Researcher: How does a small helical binder hold a surface that mixes exposed hydrophobic side chains with histidines and positively charged loops? The target is a putative Se/S carrier protein-like domain-containing protein from Syntrophothermus.

Target sequence: MEEVDWYVLFPNHHEGLRLYRKLQVHGISCTIAPTPRAVSCCCGISLVVPAEAVDEVKAVAETVQVKVEGIVPVAKRKQWKYRSS

Starting minibinder, 93 residues: SNSKEAEVNYLIDAMMNGAGLSRKERLSLFRMLYNIVREAVDRAEDADEFRAFIDRAYRIVEEGGEGEQEEAMEMFLLMVRDHREDILDALRN

Folding the sequences together gives this model.
Amino acid sequence: MEEVDWYVLFPNHHEGLRLYRKLQVHGISCTIAPTPRAVSCCCGISLVVPAEAVDEVKAVAETVQVKVEGIVPVAKRKQWKYRSS
Amino acid sequence: SNSKEAEVNYLIDAMMNGAGLSRKERLSLFRMLYNIVREAVDRAEDADEFRAFIDRAYRIVEEGGEGEQEEAMEMFLLMVRDHREDILDALRN
């Protein structure tokens, strides 16, 4: 089954960290990750959130006035591949 | 276990739990962690985005002002913690 992670996109890393800190305070699960090339974001970092948290993340972002450029589904990343083989 | 794996776990925990660490101590831990994480990432063929991120954070820490350094160290630590499994796996291989 193909599963997705939801990536919250930002205009810059400062906005990303601001939202990340607020989500931590609210106990909302999120992970900082590099923005995948597939979504072509200018910022370089994203927050990965579970699907059930997306609406809450939008609400928190609006409350603290963090600029969010989008929240997009991205196929889950495969494990890193190594050179030694 | 690999001594570098143990060092990564120690450094992450020390930085995460280190409310009493001075700025100099955090910078020292950051540099040690960066070097090991960069070695791990260099073993991976498909971690270019992660590598670019950690290298950018490193440059900000080395070249930025105090506020920029603290933000970049925090960003780096969180990224490394959140990808600890990938990093440890790379160090094993």

Modeller: It has to cover the greasy patches while satisfying the polar groups around them. Every structure and binding change here comes from a prediction model, and none is measured.

Researcher: Binder loop residue E45 pairs backbones with target K81 and lies against Y82 and R83. Does E45D weaken or strengthen the grip?

Modeller: Neither, the predicted grip is essentially unchanged. Aspartate keeps the backbone bond and forms a salt bridge with target R83, but leaves Y82. The changes may cancel, and the starting design remains the parent.

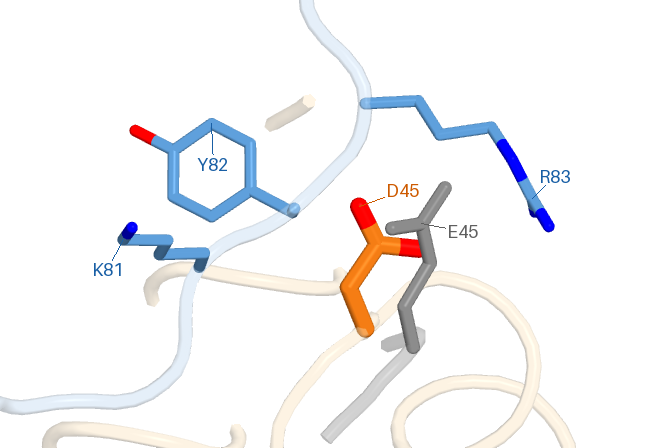
E45D beside target K81, Y82 and R83, with the old side chain gray, the new one orange and target residues blue. Throughout, dashed lines are the polar contacts of just the one model drawn; the discussion ignores those that don't recur across predictions.

Researcher: Binder D42 has a backbone hydrogen bond with target R83, and M75, in helix 4, rests on target H13, L17 and I45. Would D42Q/M75H hurt binding?

Modeller: Yes, it's predicted to hurt badly. No reliable bound structure emerges. A polar ring may suit that greasy patch poorly, though either mutation could be responsible.

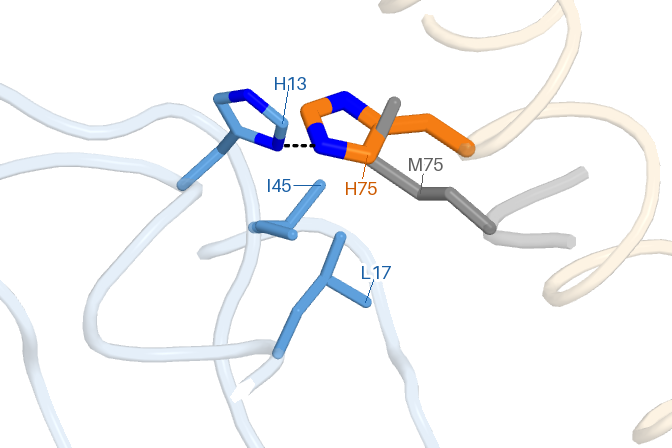
M75H with target H13, L17 and I45.

Researcher: Binder D46 touches target W80 and K81, hydrogen-bonding to the latter's backbone. Would D46E outcompete the parent?

Modeller: Plausibly not; they look evenly matched in the model. Glutamate keeps only the packing on target K81, suggesting the other contacts are dispensable. The parent stays.

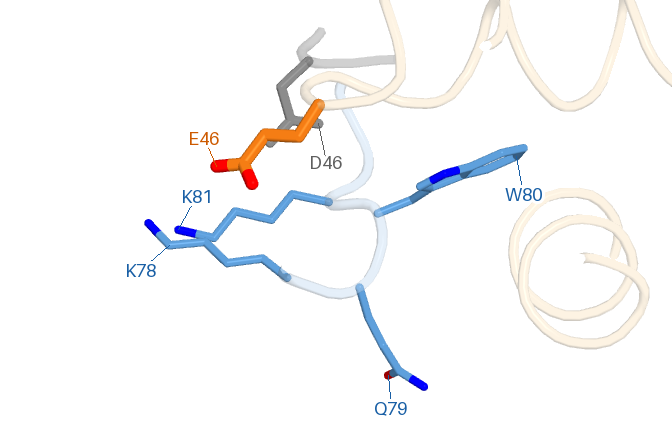
D46E near target K78, Q79, W80 and K81.

Researcher: In helix 4, binder E71 hydrogen-bonds to target H14 and touches L17. What does E71D do to the grip?

Modeller: It strengthens the predicted grip greatly and becomes the parent. Aspartate lies against target H14 and L17 without the hydrogen bond, while binder M75 now reaches target F10. The shorter side chain may let the helix seat better.

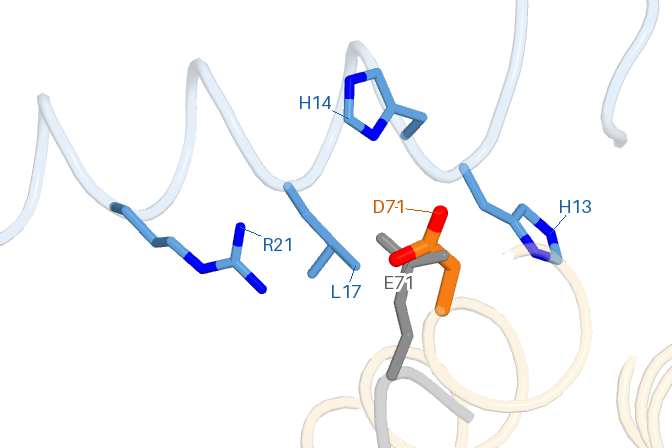
E71D among target H13, H14, L17 and R21.

Researcher: Binder D71 now sits on target H14 and L17, while D82 touches target T31 and bonds to the I32 backbone. Would D71E/D82N hurt?

Modeller: Yes, the predicted loss is large. N82 keeps the same contacts. E71 hydrogen-bonds to target H13 and H14, but binder M75 loses target F10 and G16. I suspect poorer seating, although D82N could contribute.

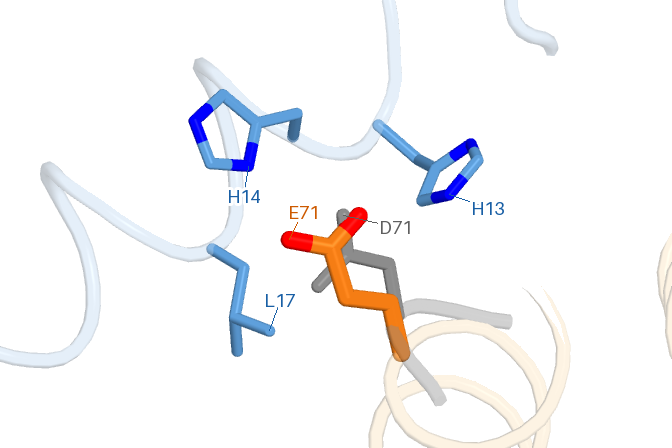
D71E with target H13, H14 and L17.

Researcher: Binder I36 has no consistent target contact. Would I36L/D71E, again replacing the aspartate on target H14 and L17, beat the parent?

Modeller: No, it is predicted to lose. L36 also stays off the target. E71 again bonds to the histidines, and binder M75 again loses target F10 and G16. The repeat suggests that packing matters more here than added hydrogen bonds.

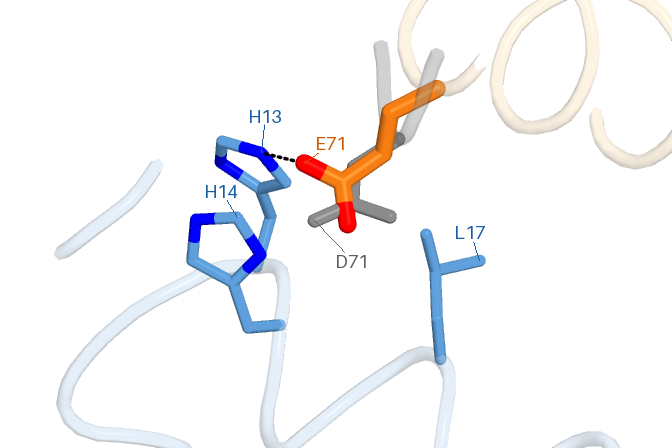
D71E facing target H13, H14 and L17.

Researcher: Binder M75 nestles among target F10, H13, G16, L17, I32 and I45. Does M75I tighten or loosen the hold?

Modeller: It loosens the modelled hold. Isoleucine retains only target H13, L17 and I45. Though hydrophobic, it is shorter and branched, and probably cannot follow the pocket as flexible methionine does.

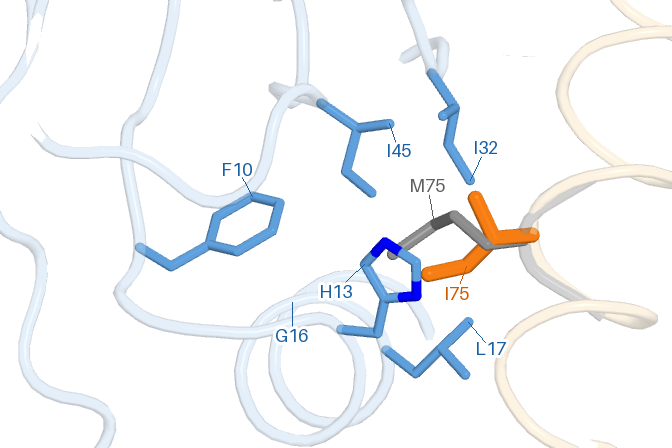
M75I amid target F10, H13, G16, L17, I32 and I45.

Researcher: Binder E74 touches target L17 and forms a salt bridge with R21, and D82 meets target T31 and the I32 backbone. Would E74Y/D82V do harm?

Modeller: Yes, a great deal, by prediction. Y74 keeps target L17 but loses the salt bridge, and V82 only grazes target T31 and I32. Losing either polar link could explain it.

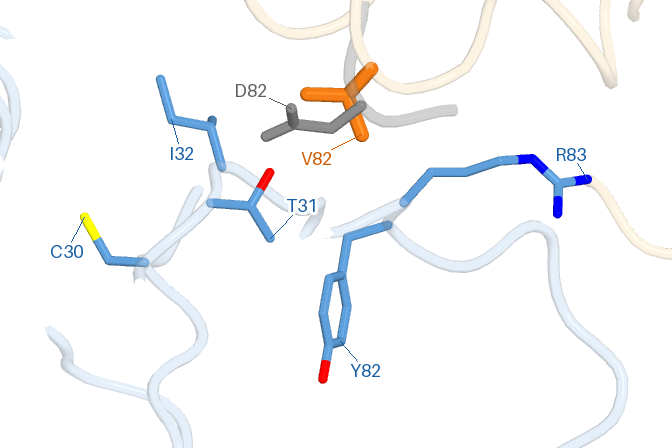
D82V with target C30, T31, I32, Y82 and R83.

Researcher: Binder L78 lies against target Y20 and I32. Would L78K outcompete the parent?

Modeller: No, it is expected to lose heavily. Lysine touches the same residues, but probably pays for bringing a charge onto a hydrophobic surface. Binder H83 also loses a hydrogen bond to the target's I32 backbone.

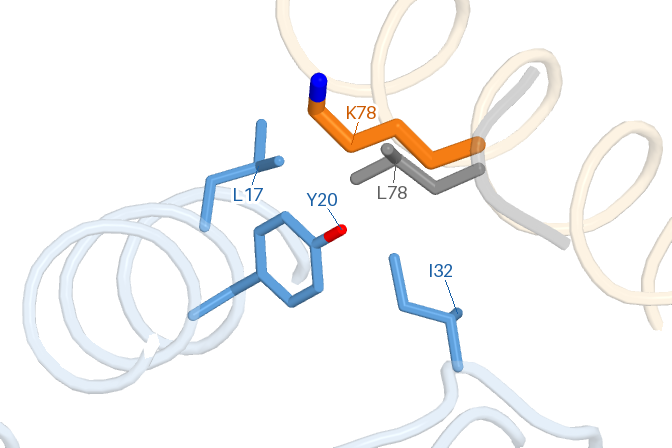
L78K against target L17, Y20 and I32.

Researcher: Binder loop residue A47 touches target W80, while A52, in helix 3, has no lasting contact. Does A47Q/A52E weaken or strengthen binding?

Modeller: It strengthens predicted binding, and both are carried forward. Q47 hydrogen-bonds to target R77 and W80, and E52 forms a salt bridge with target R37. Both suit these basic loops, so this design cannot divide the credit.

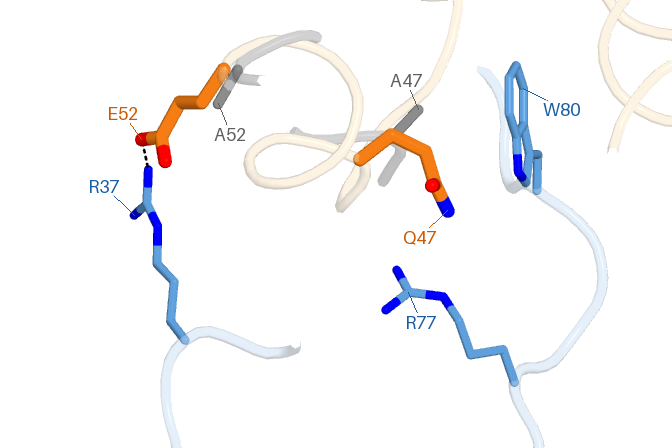
A47Q/A52E with target R37, R77 and W80.

Researcher: Binder H83, in helix 4, rests on target A33. Would H83Q hurt?

Modeller: No, the model says it should help, and it joins the parent. Glutamine hydrogen-bonds to the backbone of target I32. Its flexible amide may reach that strand more readily than the ring does.

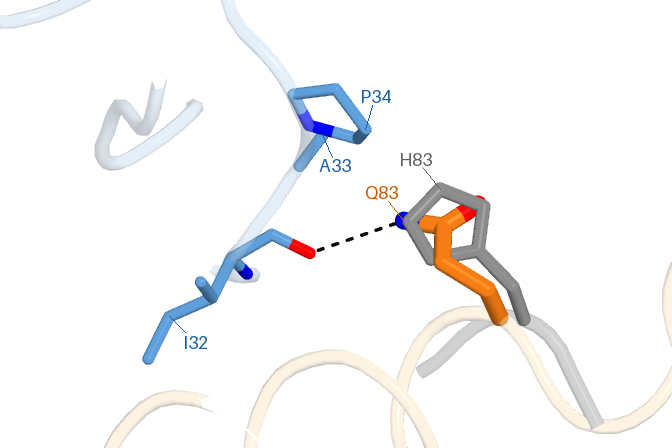
H83Q beside target I32, A33 and P34.

Researcher: Binder M75 still occupies the pocket around target F10, L17 and I45. Would M75N beat the parent?

Modeller: No, it is predicted to fall far behind, with no trustworthy bound arrangement. A short polar amide probably leaves the pocket underfilled and is costly to bury.

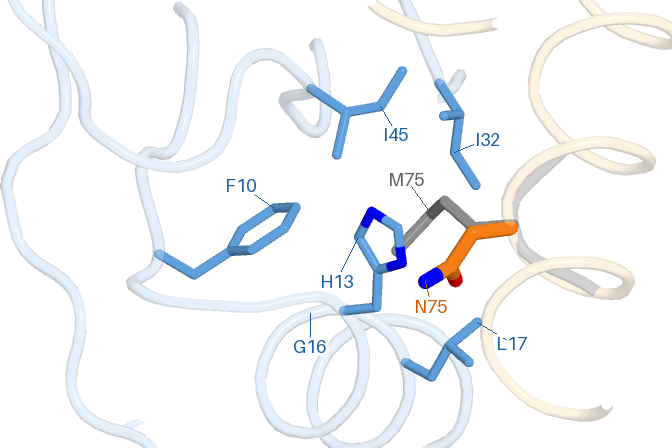
M75N, laid onto the earlier design's pose, with target F10, H13, G16, L17, I32 and I45.

Researcher: In helix 3, binder F50 contacts target P34 and W80. Binder G67, in helix 4, has no regular partner. How does F50Y/G67K affect the grip?

Modeller: The computed grip strengthens, making this the parent. Y50 keeps its partners and adds target R77, while K67 just brushes target H14. Tyrosine may extend the packing, or replacing glycine may steady the helix; neither mutation is tested alone.

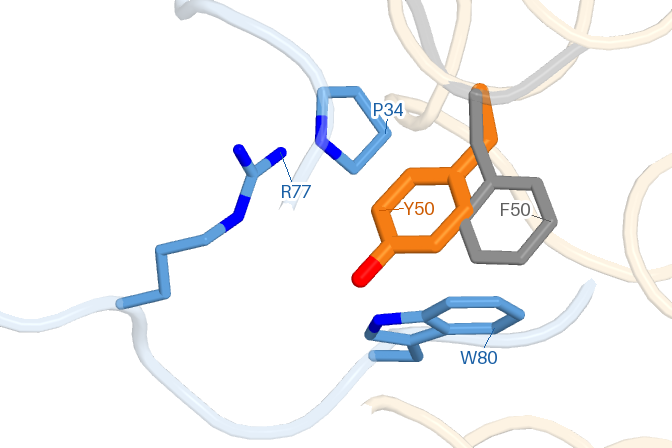
F50Y with target P34, R77 and W80.

Researcher: Binder Y50 now sits against target P34, R77 and W80. Would Y50R hurt?

Modeller: Yes, it's predicted to hurt severely. Arginine keeps target P34 and W80 but leaves R77, and binder M79 loses target P34 and I45. The site likely prefers an aromatic ring to another positive charge.

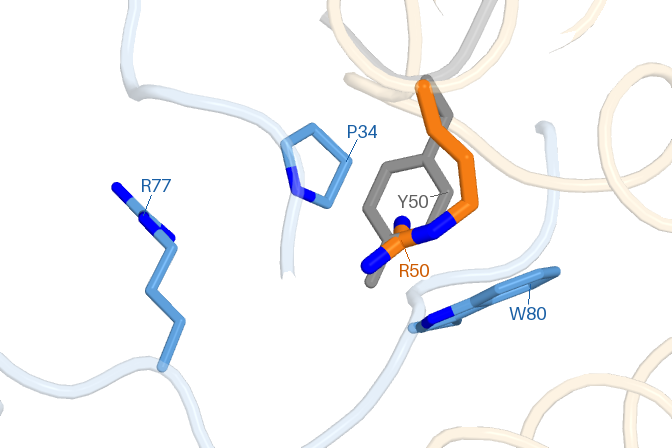
Y50R near target P34, R77 and W80.

Researcher: Binder E49 lies on target P36 and R37, bonding to the R37 backbone. Binder A90 touches target W80 and Y82, with a backbone bond to Y82. Would E49R/A90E outcompete the parent?

Modeller: No, the prediction has it losing by a wide margin. R49 keeps only packing on target R37, E90 loses its contacts, and binder D42 and R43 release target R83. Charge repulsion at 49 or crowding at 90 could be the cause.

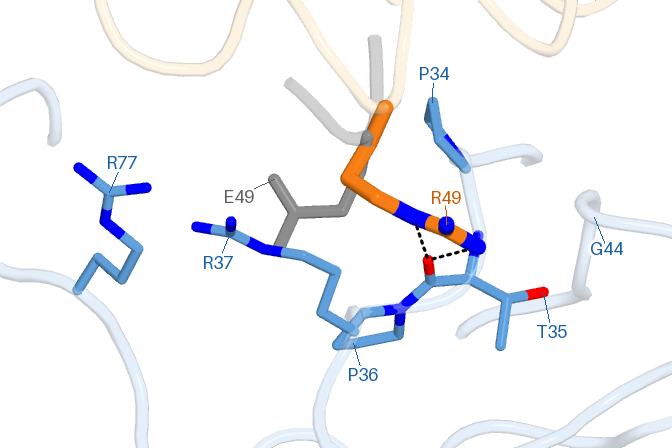
E49R with target P34, T35, P36, R37, G44 and R77.

Researcher: Binder Q47 hydrogen-bonds to target R77 and touches W80. Does Q47A weaken or strengthen the grip?

Modeller: Neither, the predicted grip is about the same, so Q47 stays. Alanine still touches target W80 without the bond to R77. That hints that A52E supplied the earlier gain, although the parent has since changed.

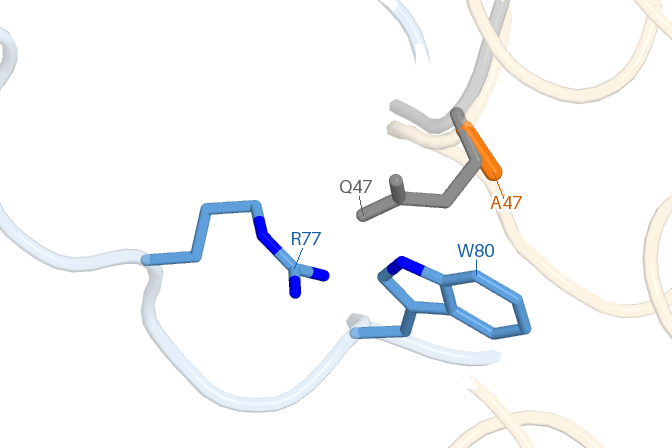
Q47A beside target R77 and W80.

Researcher: Binder D46 no longer has a stable contact, and R56, in helix 3, hydrogen-bonds to the backbone of target C42. Would D46K/R56I hurt?

Modeller: Yes, predicted binding drops sharply. K46 finds no steady partner, I56 merely skims target C43, and binder residues 42 to 44 lose their backbone bonds with target R83. The missing bond to C42 or the added charge near a basic loop may be to blame.

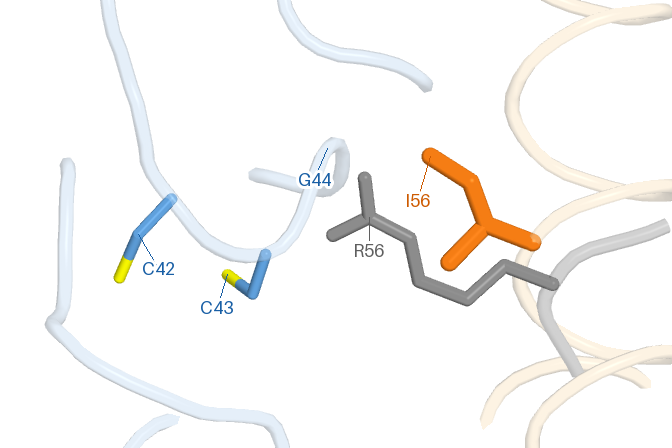
R56I with target C42, C43 and G44.

Researcher: Which design is best overall, and what does this target want?

Modeller: The best carries A47Q/F50Y/A52E/G67K/E71D/H83Q and is predicted to bind far better than the start.

Final sequence: SNSKEAEVNYLIDAMMNGAGLSRKERLSLFRMLYNIVREAVDRAEDQDEYREFIDRAYRIVEEGGEKEQEDAMEMFLLMVRDQREDILDALRN

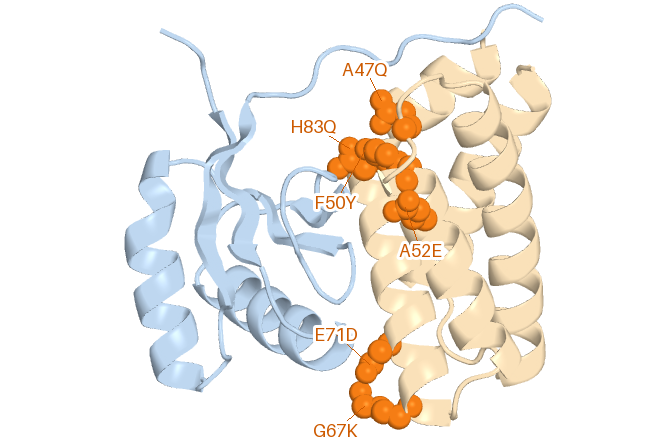
The final complex, with the target pale blue, the binder pale orange and side chains that differ from the start as orange spheres.

Modeller: Along binder helix 4, the predictions favor a short aspartate at 71, a flexible methionine at 75 in the pocket around target F10, L17 and I45, and leucine at 78 on target Y20 and I32. They also favor glutamine at 83, bonding to the target's I32 backbone. In helix 3, they prefer an aromatic ring at 50 against target P34 and W80.

Evidence from paired mutations, which is less certain, supports acids at binder 49 and 52 near target R37, glutamate at 74 for target R21, aspartate at 82, arginine at 56 and a small residue at 90. Binder positions 45 to 47 tolerate modest changes. The predictions argue against polar or branched replacements at 75, a longer acid at 71, and positive charge at 50 or 78.